# Reshaping a nanobody against a bacterial MarR regulator

The target was a bacterial DNA-binding transcriptional regulator of the MarR family: MHYKDCIMFQMAKAYQRVHAEFKSGAAELGLTPIQCLVLQAVFEEPGLSSGEIGQRLHIDSATLSGILERLIERGWVVKNTSAKDRRVLEIHPTEQAMEQKTALDGMVESLNEKVLASFRVEEKMLLRRMLEDLAQ

The starting nanobody, numbered sequentially along its chain, was: QVQLVESGGGLVRPGGSLRLSCAASGSLSGVIYLGWYRQAPGKQRELVARIFAVGRIDYADSVKGRFTISRDNAKNAVYLQMNSLKPEDTAVYYCNAFYATTTAIQYWGQGTQVTVSS

Co-folded model of the target and the binder:
Amino acid sequence: MHYKDCIMFQMAKAYQRVHAEFKSGAAELGLTPIQCLVLQAVFEEPGLSSGEIGQRLHIDSATLSGILERLIERGWVVKNTSAKDRRVLEIHPTEQAMEQKTALDGMVESLNEKVLASFRVEEKMLLRRMLEDLAQ
Amino acid sequence: QVQLVESGGGLVRPGGSLRLSCAASGSLSGVIYLGWYRQAPGKQRELVARIFAVGRIDYADSVKGRFTISRDNAKNAVYLQMNSLKPEDTAVYYCNAFYATTTAIQYWGQGTQVTVSS
């Protein structure tokens, strides 16, 4: 097998291109690409615990803790004691973050369109399903 | 600053219904969620229902299907319709507003007693 036919190499090259596009877009909001994904999860499901966010995004607890700490420092999210379990902290978007939700969502949507622009709709659907299957 | 005043509590027989109201003085602009909590004697305060500004509604498992939270923006009010009441629903019910500025900020009403007894 030629090394360029290895799926690990192909995935790495695709990731590098996609990440570079998202890095540029996210920087306009003062964020990293992973911070944008975490914020989108928090906007979609306010009040999730750190563990639940980690499960949704497949991010280990140590990495996610650092991401959330930076988002708290920058005023994007706050922690609040869970109503269901006082040992658990819920993650909520701040009022200021909610004011920027449309801009963040629009940026992410635009970048998805840009990086997938060469694909037909059927190919995008297949690609997303195959990527989901690989990540299990 | 927000002040919350509950009303509608009282004594009711099992299977009965009550509607709690919470009037807010001041603006609810920027609120993350509004909700109802309850505290039975000897127990910790627990979430009953909350409604997020983004529209999502959470219910405690013990009240799902029996209680309904709603919000009237024009009246600056939050309601809890409680149907099929059970003795275990007996508690002081508190209205709550949650804000997230630089810190988490919660406002609480003084509570209204609900007693379900035959």

All structures and effects described here come from computational prediction, not from measurement.

## CDR3 and its neighbors

The first candidate combined F98N, T102N and Q106D in the binder's CDR3, and the predicted result was a loss of binding. The starting design had no reliable placement on the target, and these polar substitutions did not supply one, so contacts could not explain the decline. The starting sequence remained the working design.

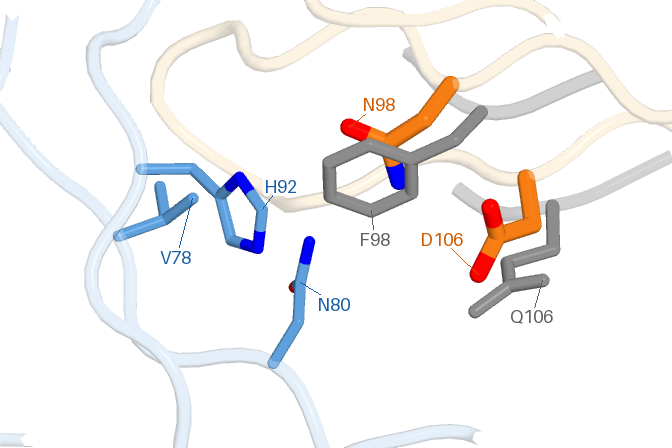
F98N and Q106D, with old side chains in gray, new ones in orange, and target residues V78, N80 and H92 in blue. The close-ups each come from a single predicted structure, whose polar contacts are dashed; the text goes by what most predictions agree on, which may be fewer bonds.

A104P, also in CDR3, presumably made the binder superior to the working design. The nanobody now settled into a definite position, with the proline against the target's V78 and N80. Proline restricts the backbone and offers a compact nonpolar ring, so it may have both steadied the loop and suited the target's strand. A104P was carried forward.

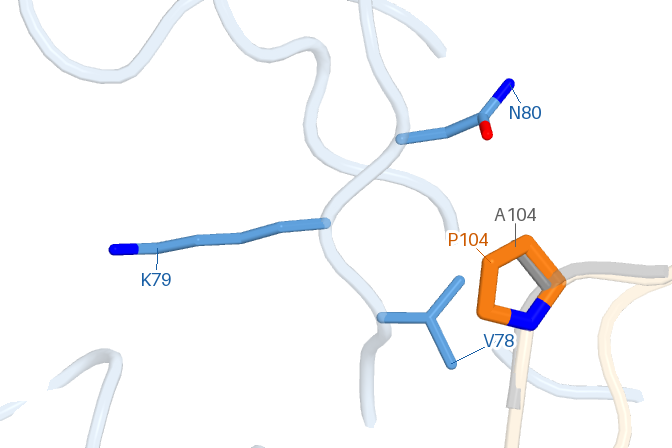
A104P, shown with the target's V78, K79 and N80.

Engineered together, V54I in CDR2 and T103S and P104D in CDR3 sharply loosened predicted binding. The binder's V54 had rested on the target's P46, its T103 had grazed the target's V78, and its P104 had lain against that same strand. The variant lost its defined position, and no single substitution could be blamed.

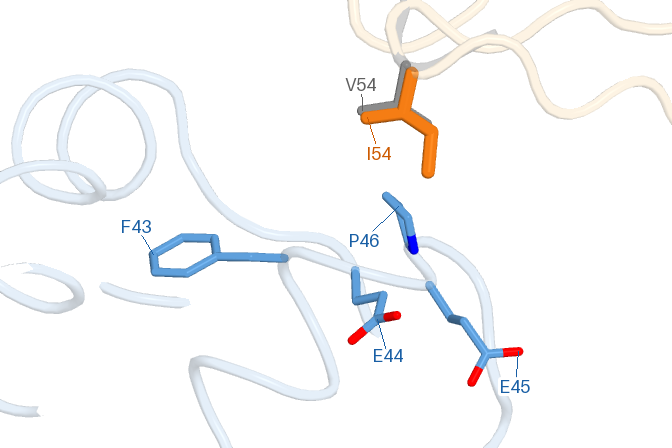
V54I, laid onto the earlier design's pose, with the target's F43, E44, E45 and P46.

For P104E alone, the computation gave much weaker binding. The proline's contacts with the target's V78 and N80 gave way to an uncertain placement. A flexible, charged glutamate probably supplied neither the backbone restraint nor the nonpolar surface of the ring, so proline stayed.

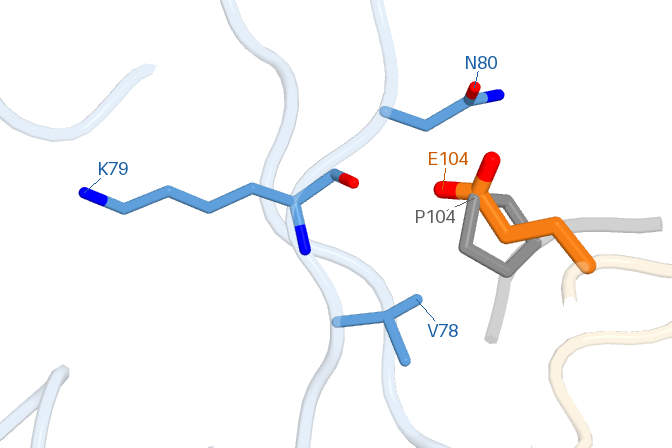
P104E beside the target's V78, K79 and N80.

When the binder took on Q106D by itself, the prediction was essentially no change in binding. The CDR3 glutamine had only brushed the target's N80, and the shorter aspartate made no lasting contact. That marginal touch appeared dispensable, and the working design was left as it was.

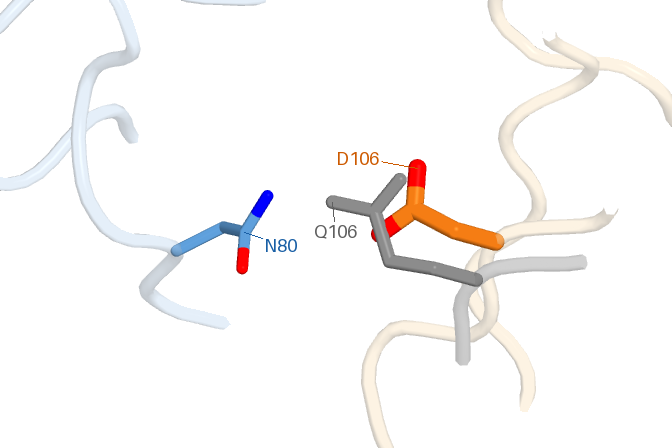
Q106D with the target's N80.

## CDR2 and CDR1

V54D presumably left the binder far inferior to the working design. The CDR2 valine had sat against the target's loop residue P46, whereas the aspartate variant could not be placed with confidence. A proline ring offers a carboxylate no hydrogen bond, so giving up nonpolar contact for charge was probably costly.

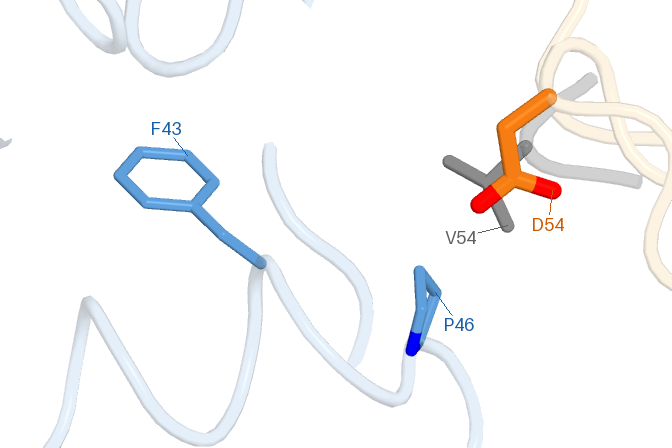
V54D alongside the target's F43 and P46.

Introduced into CDR1, S29Y roughly preserved predicted binding. Serine had skimmed the target's E95, and tyrosine reached both E95 and E99, though just as lightly. Elsewhere, the binder's framework residue Q44 gained a hydrogen bond to the target's R86. These additions brought no clear benefit, and S29Y was not kept.

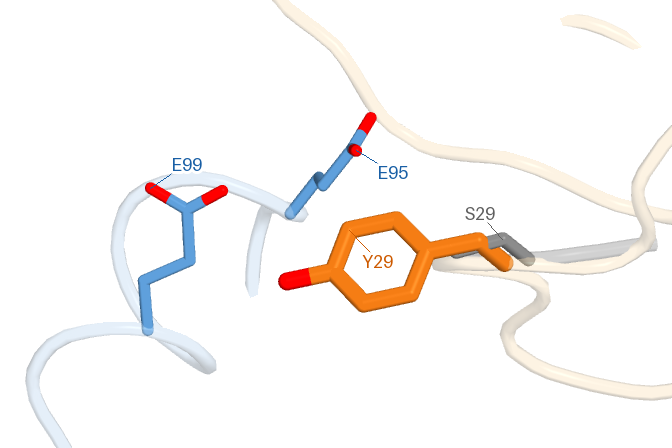
S29Y with the target's E95 and E99.

The computed outcome for G30S, F52Y and F98L, one in each CDR, was much weaker binding. The binder's G30 had lightly touched the target's E95. Its two phenylalanines had both met the target's H92, with F52 also reaching P46 and F98 reaching N80. The variant had no dependable pose. Disturbing both rings around the histidine was a plausible cause, although the effects could not be separated.

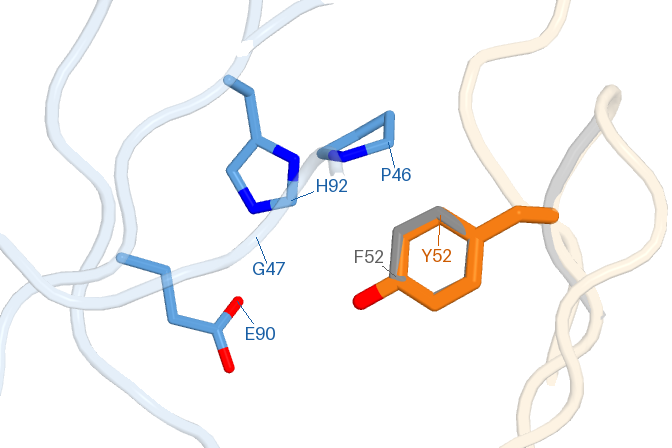
F52Y, laid onto the earlier design's pose, with the target's P46, G47, E90 and H92.

With Y33L in CDR1 and T102V and T103Y in CDR3, the predicted result was a large loss of binding. The binder's Y33 had leaned on the target's H92, while both threonines had just reached the target's V78. Afterward the nanobody's position was uncertain. Either the lost aromatic contact or the altered CDR3 might have been responsible, and the working design still carried only A104P.

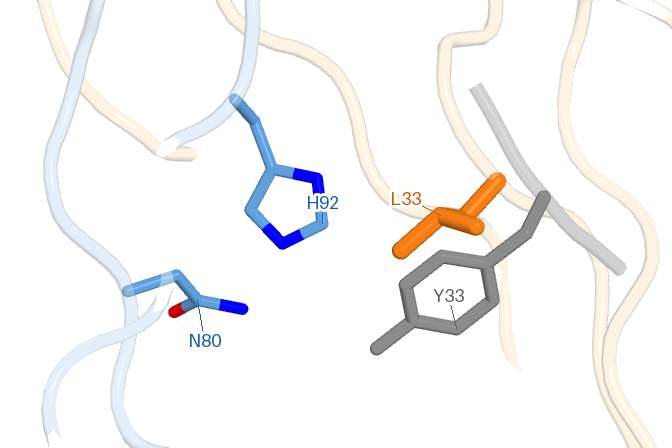
Y33L near the target's N80 and H92.

A53Y, in CDR2, presumably made the binder far superior to the working design. Alanine had made no consistent contact. Tyrosine lay against the target's P46, P93 and M98 and formed a hydrogen bond to the backbone of its F43. That combination suited tyrosine, whose broad ring can cover nonpolar side chains while its hydroxyl reaches a polar partner. A53Y joined the working design.

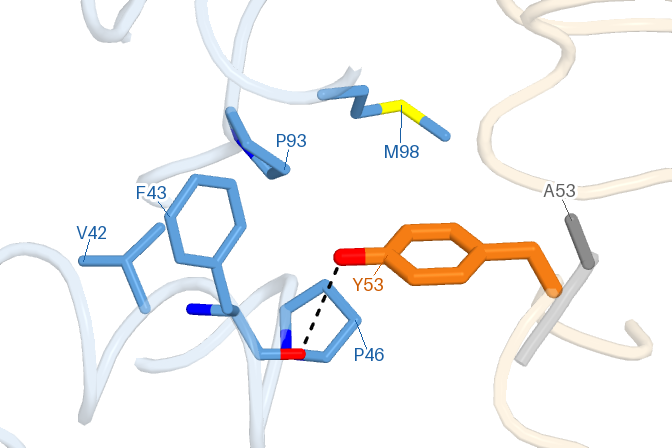
A53Y among the target's V42, F43, P46, P93 and M98.

## The three loops and the target's strand and helix

Built into that design, G30T in CDR1, R56K in CDR2 and F98Y in CDR3 tightened predicted binding. The binder's T30 made fuller contact with the target's helix residues E95 and M98, which glycine had only grazed. Its K56 kept arginine's hydrogen bond to the backbone of the target's P46. Its Y98 stayed against the target's H92 and now formed a hydrogen bond to N80.

The surrounding interface shifted too. The binder's F52 gained contact with the target's G47, its D58 met the target's K84, and its A100 moved from the target's V78 to H92. Meanwhile, the binder's Y33 lost the histidine and its P104 lost the valine. All three substitutions were carried forward, with none individually credited.

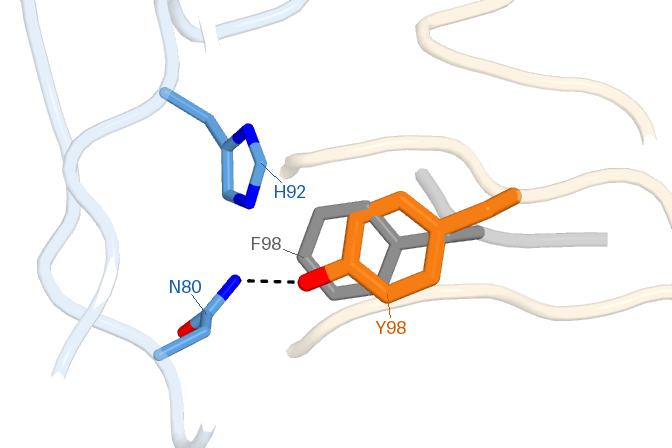
F98Y with the target's N80 and H92.

For V31T in CDR1, the computation gave much weaker binding. Valine's faint contact with the target's M98 disappeared, as did the contact between the binder's A100 and the target's H92. Those losses seemed small for such a drop. Threonine has nearly valine's shape, so its hydroxyl may have unsettled a nonpolar spot supporting the loops. Valine stayed.

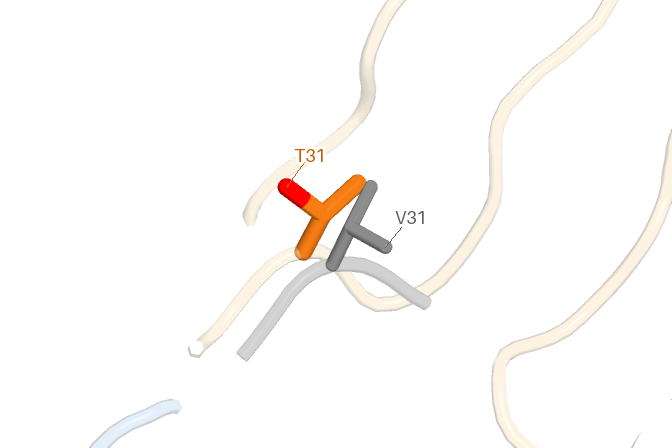
V31T, with no target residue close enough to be drawn.

When the binder took on I57T in CDR2 and Y99I in CDR3, the predicted result was an improvement in binding. Position 57 had no persistent target contact before or after. At position 99, isoleucine rested against the target's E95, which tyrosine had not steadily engaged, perhaps by fitting along the glutamate's nonpolar stem. That contact might explain the gain, but neither substitution was tested alone. Both were kept.

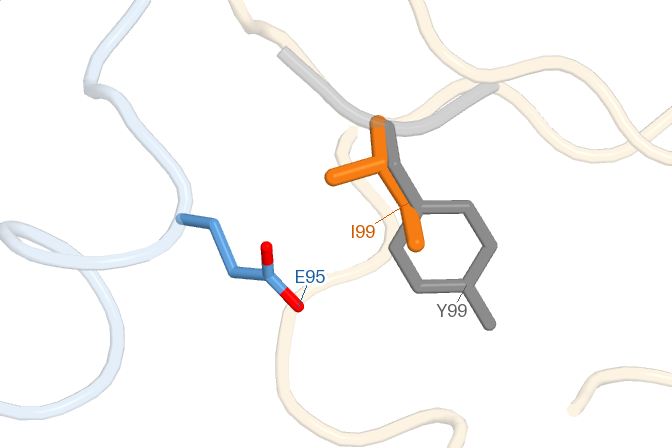
Y99I beside the target's E95.

Y33M in CDR1 and I105Y in CDR3 presumably left the binder far inferior to the working design. The binder's Y33 had by then only brushed the target's A83, and its I105 had no regular contact, yet the variant could not be reliably positioned. Direct contacts did not explain this. One or both residues may have helped shape the loops.

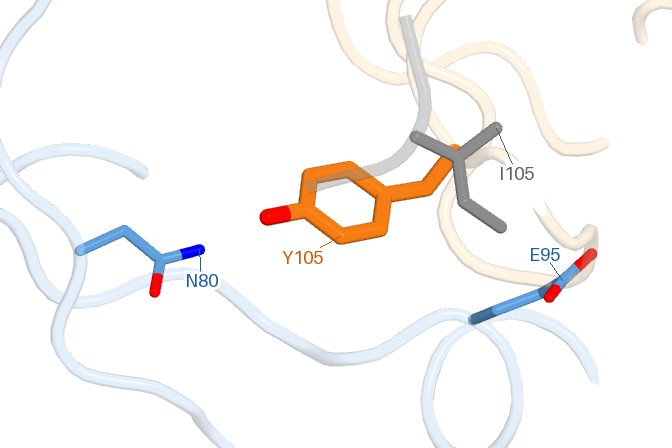
I105Y, laid onto the earlier design's pose, with the target's N80 and E95.

Engineered into CDR1, T30Q greatly loosened predicted binding. Threonine had nestled against the target's E95 and M98, while glutamine left the pose unresolved. Since glycine had also been compatible with a defined pose, the space beside this helix seemed to favor a small residue over a long polar one.

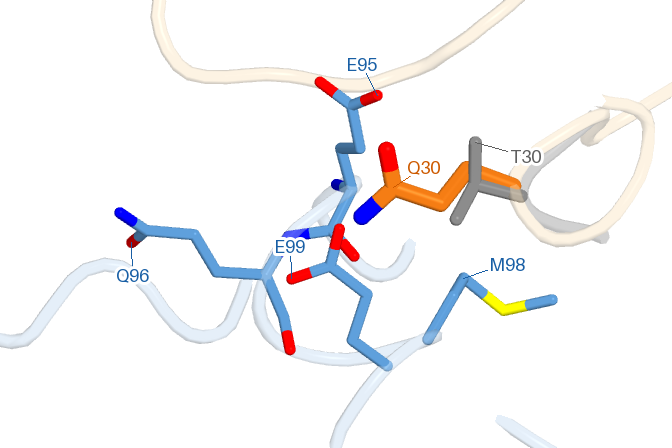
T30Q, laid onto the earlier design's pose, with the target's E95, Q96, M98 and E99.

The computed outcome for R50I and V54L in CDR2, together with P104L in CDR3, was much weaker binding. The binder's R50 had formed a salt bridge with the target's E90, which isoleucine could not replace. Its V54 and P104 had touched the target's P46 and N80, respectively. No convincing placement remained, and any of the three substitutions could have contributed.

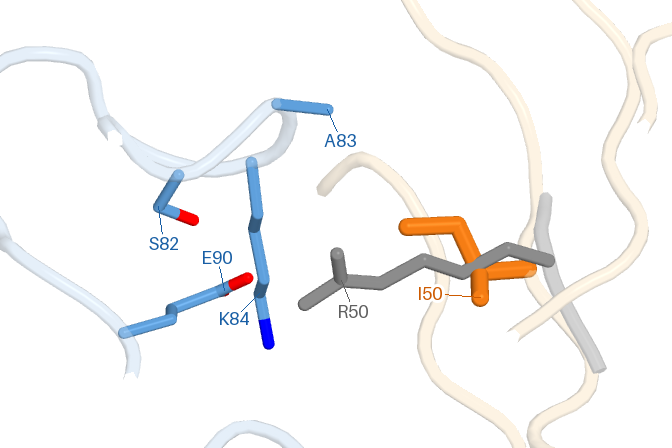
R50I, laid onto the earlier design's pose, with the target's S82, A83, K84 and E90.

## The whole interface

The best design carried G30T, A53Y, R56K, I57T, F98Y, Y99I and A104P. It had a confidently modelled interface and was predicted to bind far better than the start.

Its sequence was: QVQLVESGGGLVRPGGSLRLSCAASGSLSTVIYLGWYRQAPGKQRELVARIFYVGKTDYADSVKGRFTISRDNAKNAVYLQMNSLKPEDTAVYYCNAYIATTTPIQYWGQGTQVTVSS

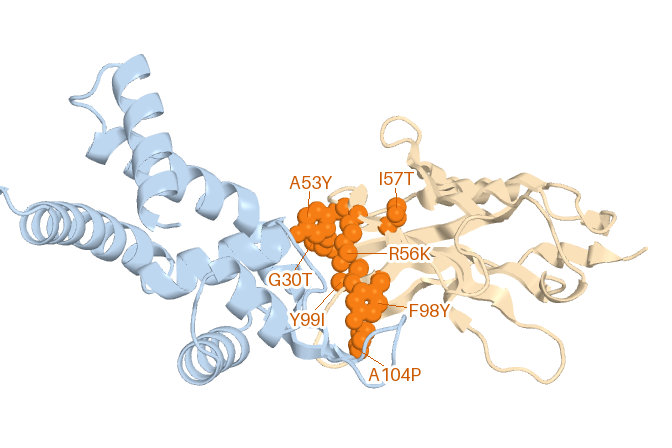
The final complex, with the target in pale blue, the binder in pale orange, and side chains that differ from the start as orange spheres.

Around the target's P46, the predictions favored aromatic and nonpolar side chains at binder positions 52 to 54. The clearest single gain came from tyrosine at 53, which also reached the target's M98 and the backbone of its F43. Nearby, the binder's R50 supplied a positive charge for the target's E90, and its L47 and D58 lay against the target's K84.

Along the target's strands, the predictions favored proline at binder position 104, beside N80. The binder's Y98 and the backbone of its T101 formed hydrogen bonds to that asparagine, while its I32, F52, Y98 and A100 surrounded the target's H92. At the helix bearing the target's E95 and M98, the favored designs placed a compact threonine at 30 and an isoleucine at 99, with the binder's A100 making a backbone hydrogen bond to E95.

The predictions argued against acidic residues at binder positions 54 and 104, glutamine at 30, and even a modest polar replacement for V31. Replacing the binder's Y33, F52 or R50 also looked risky, though these were changed only in combinations. Overall, the predictions favored close nonpolar contact backed by well-placed hydrogen bonds, with little to gain from glancing touches at the rim.